A nanobody against the endoribonuclease YoeB

YoeB is the mRNA-cleaving toxin of a bacterial toxin–antitoxin pair.

Target sequence: MIKAWSDDAWDDYLYWHEQGNKSNIKKINKLIKDIDRSPFAGLGKPEPLKHDLSGKWSRRITDEHRLIYRVENETIFIYSAKDHY

Starting nanobody: QVQLVESGGGSVQAGGSLRLSCAASGVTFYDNDTGWFRQAPGKQREFVAAIKRGDTGTYYADSVKGRFTITRDNAKNTMYLQMDSLKPEDTAVYYCNALVLLIPGIRLRYWGQGTQVTVSS

In silico complex, binder last:
Amino acid sequence: MIKAWSDDAWDDYLYWHEQGNKSNIKKINKLIKDIDRSPFAGLGKPEPLKHDLSGKWSRRITDEHRLIYRVENETIFIYSAKDHY
Amino acid sequence: QVQLVESGGGSVQAGGSLRLSCAASGVTFYDNDTGWFRQAPGKQREFVAAIKRGDTGTYYADSVKGRFTITRDNAKNTMYLQMDSLKPEDTAVYYCNALVLLIPGIRLRYWGQGTQVTVSS
Repeated sequence: MIKAWSDDAWDDYLYWHEQGNKSNIKKINKLIKDIDRSPFAGLGKPEPLKHDLSGKWSRRITDEHRLIYRVENETIFIYSAKDHY
Repeated sequence: QVQLVESGGGSVQAGGSLRLSCAASGVTFYDNDTGWFRQAPGKQREFVAAIKRGDTGTYYADSVKGRFTITRDNAKNTMYLQMDSLKPEDTAVYYCNALVLLIPGIRLRYWGQGTQVTVSS
């Protein structure tokens, strides 16, 4: 699938590189690959979000951090890759 | 139309250096997050280095920190990757890229064709 990024999501990805956090970078890369394979089931306990985040999904990077995304029209929209909503 | 064209790839022995270039048209590098990714055979394409829009920062993958330097000549709309102290594990196709607005708040990544870098021991 095509991958689109919010400014926040790309900043989050670069943040992990700046911190040298190889584990989080590796997990994020795995999660994005797994979303491409299976958008709504698989790695990281996929969970549909509600209210103002309705239509978006969450996968766990760690206990503290989530990958927030949406899948529409063969495109993965990545909204966040740090912090917990 | 966005076009990114890499050059400067080639073969070099371990410990050597190469400089990659990426010329852009249809997009202004200064206004966009840009950088380099690479892909070895059978591996996922991986982040190498980035320059933030407005030249507000540079970022590197841990595996290349201290060896690679990303720069951008905004007047020529050209980005460079200076690769020093090259190792066999740096062997890959290197892709120039830019994140360009698709809709407000959302960017799509555009890729060049790639340039092969081969490092022999």

The site spans the target's first strand (Ile2 to Ser6), the helix from Asp7 to Glu18, part of the next helix, and the strand bearing Phe77 and Tyr79. Numbering is sequential along each chain and follows no antibody scheme. All structures and binding effects here are computed, not measured. Each design mutates the incumbent, the best binder so far, and is compared with it.

If Lys52→Tyr and Arg107→Leu are made in the starting nanobody, it is predicted to bind far worse. In that initial complex, the binder's Lys52 (CDR2) forms a salt bridge with target Asp11 and packs on Leu14. Its Arg107 (CDR3) pairs with target Asp7 and makes a backbone hydrogen bond with Trp5. The variant has no reliable pose, plausibly because neither replacement can complement an aspartate's charge.

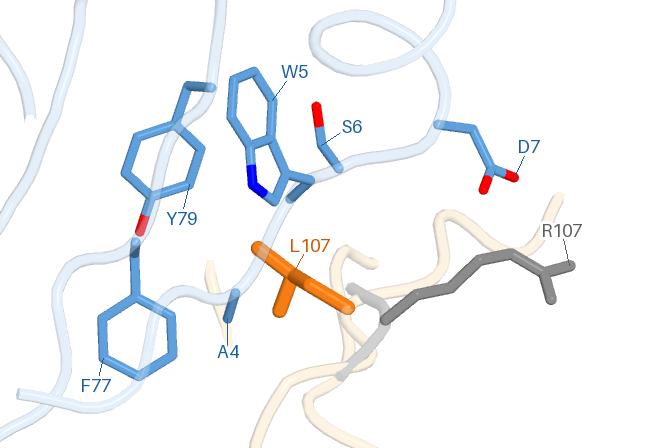
Arg107→Leu near target Trp5 and Asp7, with the old side chain gray, the new one orange and target residues blue. Dashes in these pictures mark polar contacts in a single prediction; only those that persist from model to model count as bonds in the text.

When Asn32→Asp and Ile103→Glu are introduced, predicted binding improves. Neither original residue holds a steady contact with the target. Afterwards Asp32 (CDR1) still has none, and Glu103 (CDR3) only grazes target Phe77. Elsewhere, the binder's Arg53, already paired with target Asp7, now packs against it and also bridges to Asp11, while its Lys52 leaves target Leu14. Any benefit may be indirect, since the mutated residues' own contacts explain little. This design becomes the incumbent.

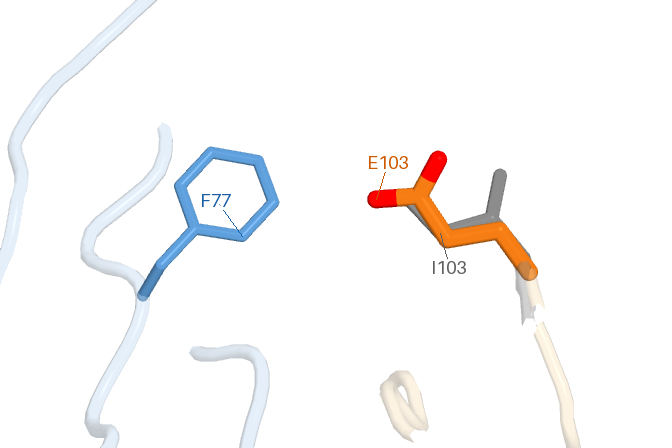
Ile103→Glu beside target Phe77.

The Ala50→Ser, Leu99→Ile variant is predicted to lose much of its affinity. The binder's Ala50 (CDR2) lightly touches target Leu14, and its Leu99 (CDR3) lies against target Trp5 and Trp10. No dependable complex emerges. Serine adds a hydroxyl beside a nonpolar surface, and isoleucine branches closer to the backbone than leucine, so either could disturb the fit.

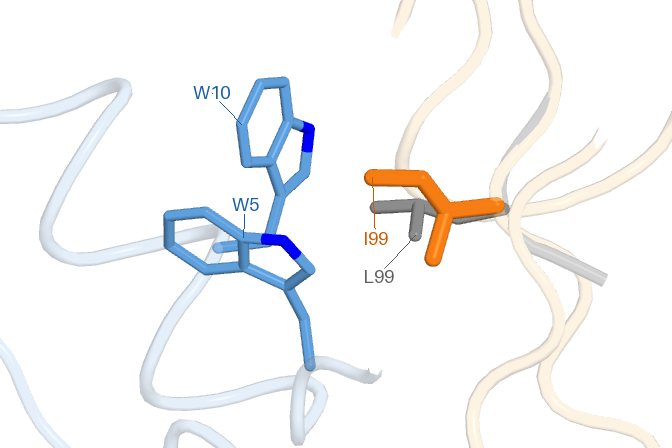
Leu99→Ile by target Trp5 and Trp10, with the variant laid onto the earlier pose.

Carrying Tyr59→Asn and Arg107→Pro, the binder is expected to attach far less firmly. Its Tyr59 (CDR2) normally covers target Leu14 and Glu18, a surface that asparagine is probably too small to span. Proline at 107 has neither the charge to pair with target Asp7 nor a backbone NH, which may compromise pairing with Trp5. The model cannot place this variant with confidence.

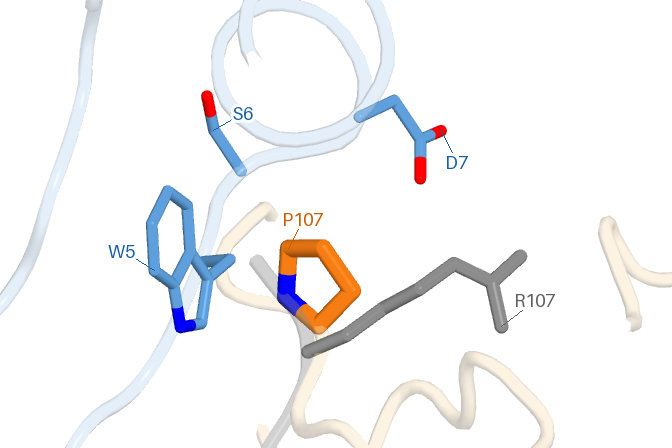
Arg107→Pro near target Trp5, Ser6 and Asp7.

The Arg107→Leu, Arg109→Ser variant binds worse, according to the prediction. Leu107 keeps the backbone hydrogen bond to target Trp5 but gives up the salt bridge to Asp7. Ser109 (CDR3) no longer packs on target Trp10 as arginine did, and instead hydrogen-bonds to the backbone of Lys3 through both its main chain and side chain. The binder's Phe47 also loses contact with target Trp10. The new bonds apparently fail to repay the lost charge pairing and packing, and the incumbent stays.

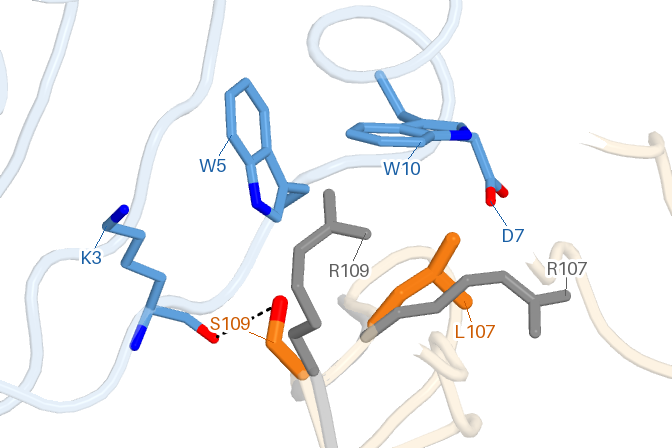
Arg107→Leu and Arg109→Ser with target Lys3, Trp5, Asp7 and Trp10.

A variant with Arg53→Tyr, Gly105→Leu, Arg107→Thr and Arg109→Leu is built from the incumbent. It is predicted to be much the weaker binder, and its placement is uncertain. The mutations remove the arginines at 53 (CDR2) and 107 that pair with target Asp7, along with the one resting on Trp10. They also add bulk where the binder's Gly105 (CDR3) skims target Trp5, Ser6 and Asp7. Lost charge pairing and crowding are both possible causes.

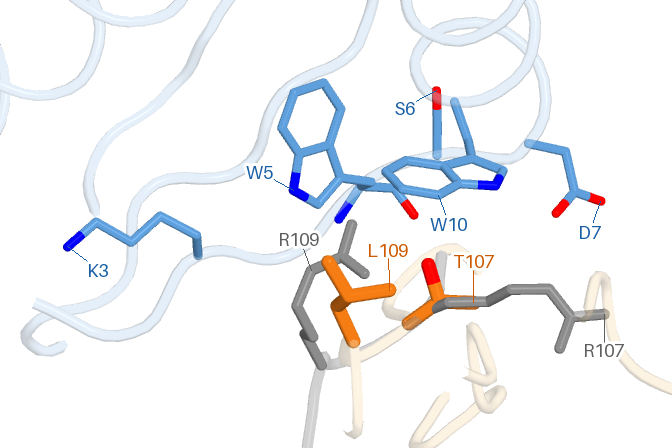
Arg107→Thr and Arg109→Leu near target Lys3, Trp5, Asp7 and Trp10.

If Lys52→Arg, Tyr59→Ile, Leu102→Tyr and Arg107→Glu are made, the binder is expected to bind far worse. No trustworthy pose is found. Glutamate at 107 would face target Asp7 with a like charge, and isoleucine at 59 offers target Leu14 and Glu18 less surface than the ring. Arginine at 52 preserves the charge facing target Asp11, and the binder's Leu102 (CDR3) has no steady contact to lose. Repulsion is an obvious suspect, though it is not tested alone.

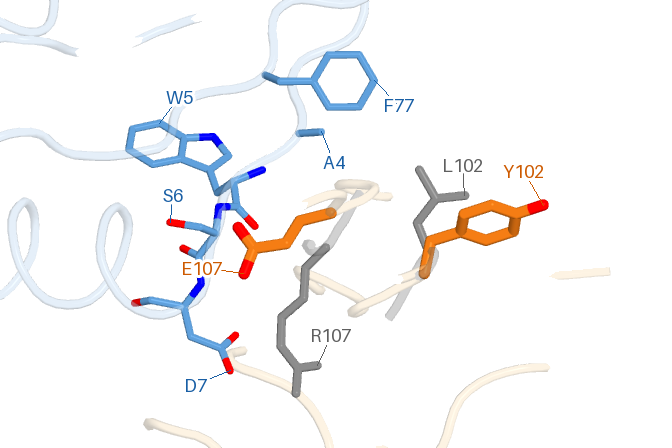
Arg107→Glu and Leu102→Tyr near target Trp5, Asp7 and Phe77, overlaid on the earlier pose.

When Ala50→Leu and Ile106→Arg are introduced into the incumbent, computed binding declines sharply. The binder's Ile106 (CDR3) nestles against target Ser6, Phe77 and Tyr79, a largely aromatic patch that seems better matched to a compact hydrocarbon than to a long, charged side chain. Leucine at 50 may also crowd target Leu14. With no settled pose, neither explanation can be checked.

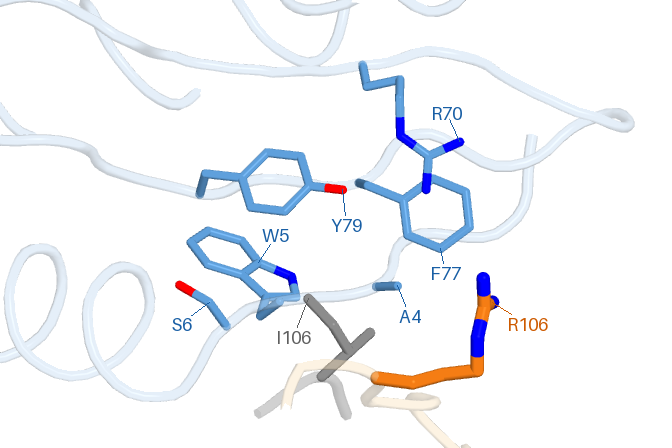
Ile106→Arg near target Ser6, Arg70, Phe77 and Tyr79, overlaid on the earlier pose.

The Leu99→Pro, Arg107→Ser, Leu108→Pro, Arg109→Lys variant suffers a large loss of predicted affinity. In the incumbent, these CDR3 residues run along the target's first strand and neighboring helix, with the binder's Leu108 packed on target Ile2 and Ala4. Prolines could distort the loop and weaken packing both there and on the tryptophans, while serine cannot replace the salt bridge to target Asp7. The variant finds no convincing position.

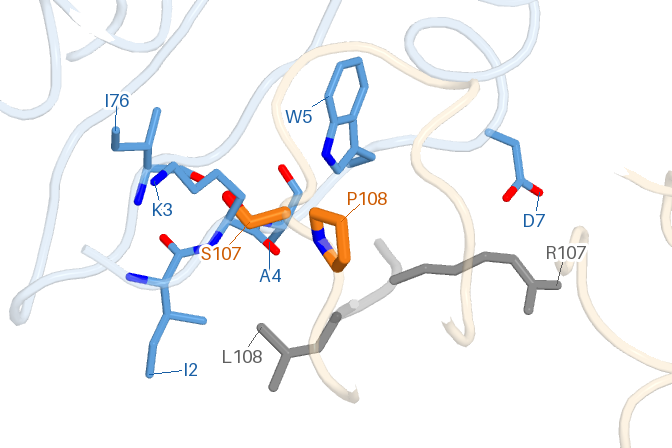
Arg107→Ser and Leu108→Pro near target Ile2, Ala4, Trp5 and Asp7, overlaid on the earlier pose.

Carrying Asp33→Trp, Tyr59→Val, Gly105→Thr and Arg109→Trp, the binder is predicted to attach far less firmly. Yet the local contacts look reasonable. Trp33 (CDR1) removes a negative charge near target Asp7 and Asp11 and packs on Trp10, Asp11 and Leu14. Val59 touches target Leu14, His17 and Glu18, and Thr105 makes a backbone hydrogen bond with target Asp7. Trp109 bonds to the backbone of target Lys3 and packs on Lys3, Trp5 and Trp10. However, the binder's Lys52 switches from target Asp11 to Glu18, and its Phe47 leaves target Trp10. The added bulk may displace useful interactions, but the contacts do not fully explain so large a drop.

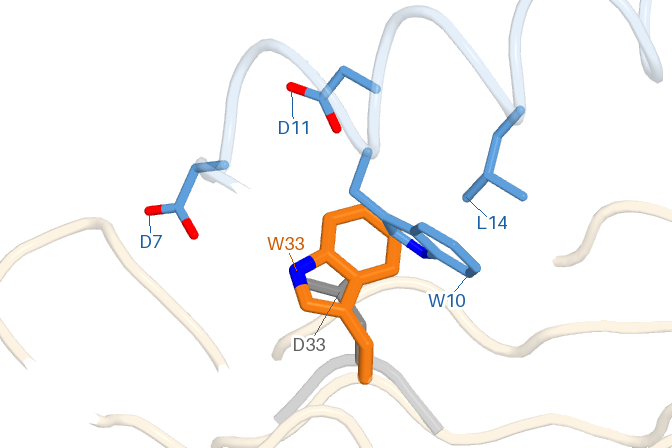
Asp33→Trp with target Asp7, Trp10, Asp11 and Leu14.

The Leu102→Met, Arg107→Lys variant binds far worse, judging by the model, and has no well-defined pose. Both mutations are conservative, and the binder's Leu102 makes no steady target contact. Lysine keeps the charge at 107 but lacks arginine's reach and its flat, two-pronged grip on a carboxylate. Positive charge alone may therefore be insufficient opposite target Asp7, although an effect of methionine on the loop cannot be excluded.

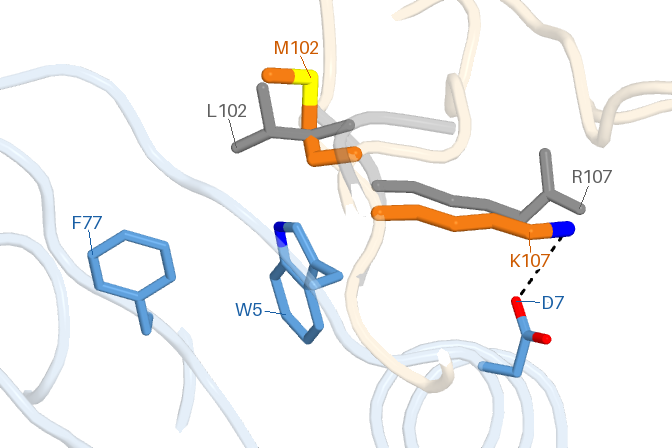
Arg107→Lys and Leu102→Met near target Trp5, Asp7 and Phe77.

The Tyr59→Lys, Gly105→His variant is built from the incumbent. Toward the target, it is by far the weaker binder in the prediction. Lysine at 59 could in principle pair with target Glu18, but it gives up the ring that covers Leu14. Histidine at 105 puts a ring where glycine passes close to target Trp5, Ser6 and Asp7. Either change might account for the lack of a credible complex.

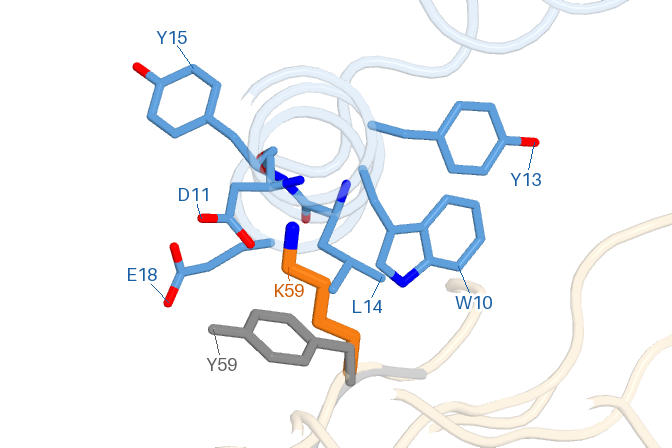
Tyr59→Lys near target Leu14 and Glu18, overlaid on the earlier pose.

If Leu99→Glu and Arg107→Tyr are made, the binder is predicted to bind the target far worse. Glutamate would bring a carboxylate against target Trp5 and Trp10, where shedding its water is likely to be costly. Tyrosine at 107 cannot form the salt bridge with target Asp7. The model settles on no firm arrangement.

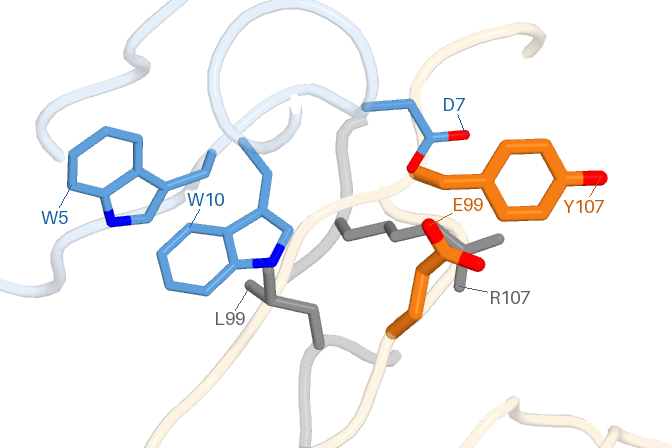
Arg107→Tyr and Leu99→Glu with target Trp5, Asp7 and Trp10.

When Tyr59→Trp and Ile106→Gln are introduced, predicted binding falls steeply and the pose becomes unreliable. Tryptophan keeps position 59 aromatic, but its larger ring may sit poorly on target Leu14 and Glu18. Glutamine at 106 offers a polar amide to target Phe77 and Tyr79. Its result echoes that of arginine at this position, though each comes with another mutation.

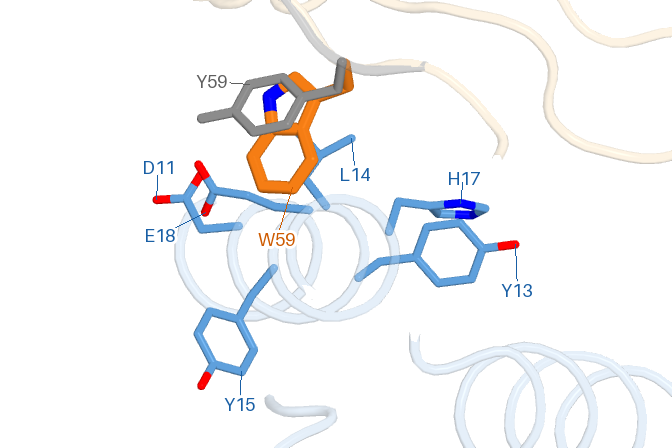
Tyr59→Trp near target Leu14, His17 and Glu18, overlaid on the earlier pose.

The Leu99→Met, Arg109→Met variant gains predicted affinity. Met99 preserves the packing on target Trp5 and Trp10. Met109 keeps arginine's contact with target Trp10, adds packing on Lys3 and Trp5, and forms a backbone hydrogen bond with Lys3. A flexible, neutral side chain may lie more comfortably beside that lysine, though serine and tryptophan make the same backbone bond in designs that rank lower. The binder's Lys52 regains target Leu14, while its Arg53 loses the bridge to target Asp11. Both methionines pass into the new incumbent.

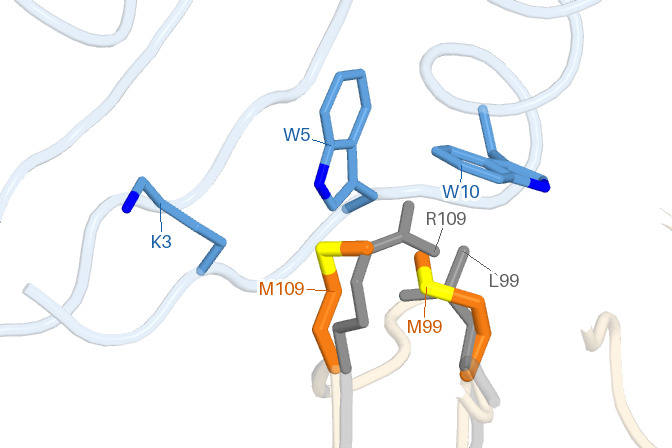
Arg109→Met and Leu99→Met with target Lys3, Trp5 and Trp10.

Carrying Arg53→Ser, Met99→Leu, Leu102→Ile and Met109→Gln, the binder is expected to attach more firmly. Gln109 retains the backbone bond to target Lys3 and the packing on Lys3 and Trp5, and trades contact with Trp10 for a hydrogen bond to Trp5. The restored Leu99 packs on both target tryptophans, and Ile102 brushes target Phe77 as leucine did in the incumbent. Ser53 gives up the salt bridge to target Asp7, so that pairing appears dispensable in this setting. The glutamine's bond may contribute to the gain, but it is not isolated. This design takes over as incumbent.

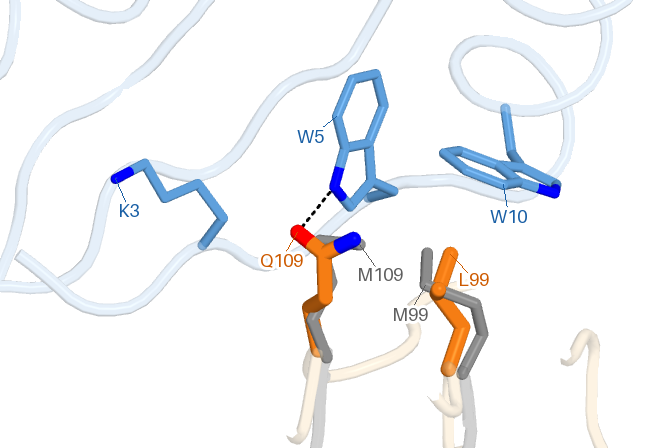
Met109→Gln and Met99→Leu with target Lys3, Trp5 and Trp10.

The Tyr59→Asn, Leu99→Ile, Gly105→Ala, Gln109→Met variant is computed to bind far worse, with no secure pose. Methionine at 109 forgoes glutamine's hydrogen bond to target Trp5, but it was tolerated earlier, so suspicion falls on the other mutations. Asn59 removes the ring from target Leu14 and Glu18, and Ile99 reshapes the contact with the target tryptophans. Ala105 adds a methyl where the binder's glycine now makes a backbone hydrogen bond with target Asp7.

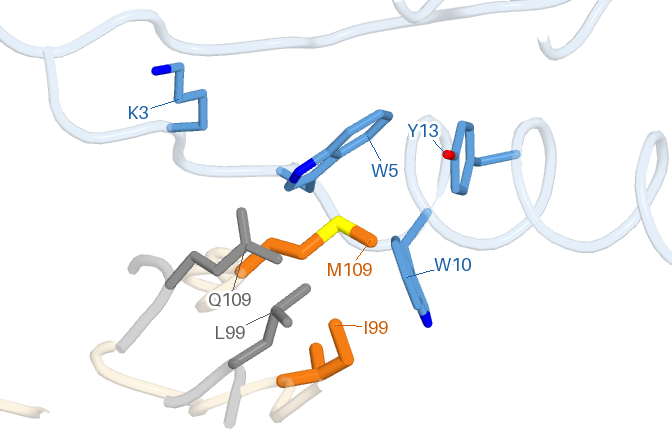
Gln109→Met and Leu99→Ile near target Lys3, Trp5, Trp10 and Tyr13.

The incumbent stands as the best design overall. It differs from the start by Asn32→Asp, Arg53→Ser, Leu102→Ile, Ile103→Glu and Arg109→Gln, has a confidently modelled interface, and is predicted to bind far better.

Final nanobody: QVQLVESGGGSVQAGGSLRLSCAASGVTFYDDDTGWFRQAPGKQREFVAAIKSGDTGTYYADSVKGRFTITRDNAKNTMYLQMDSLKPEDTAVYYCNALVLIEPGIRLQYWGQGTQVTVSS

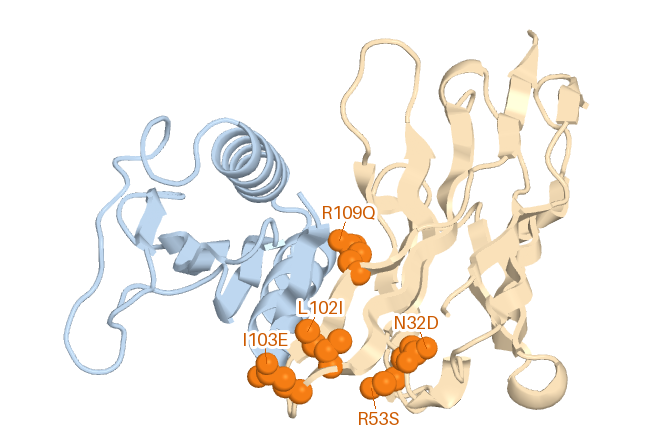
The final complex, with the target pale blue, the binder pale orange and side chains that differ from the start as orange spheres.

The predictions favor a binder whose CDR3 pairs with the target's first strand, making backbone hydrogen bonds from positions 105, 107 and 109 to target Asp7, Trp5 and Lys3. They favor glycine at 105, isoleucine at 106 against target Phe77 and Tyr79, arginine at 107 opposite target Asp7, and leucine at 108 on target Ile2 and Ala4. Position 109 does best with a flexible, neutral side chain such as glutamine or methionine, and position 99 with leucine or methionine against the target tryptophans.

Along the helix, the favored binder keeps Lys52 paired with target Asp11, Tyr59 over target Leu14 and Glu18, and a small Ala50. Its framework residues, never mutated, also contribute: Phe37 meets target Trp10, Phe47 covers target Tyr13, Leu14 and His17, and Gln44 reaches target Asn29 and Lys33. Binder positions 32, 53, 102 and 103 tolerate change. The predictions argue against replacing Arg107 or Tyr59, enlarging Gly105, making 106 polar, or placing isoleucine, proline or glutamate at 99. Because every design combines mutations, each of these preferences remains an inference.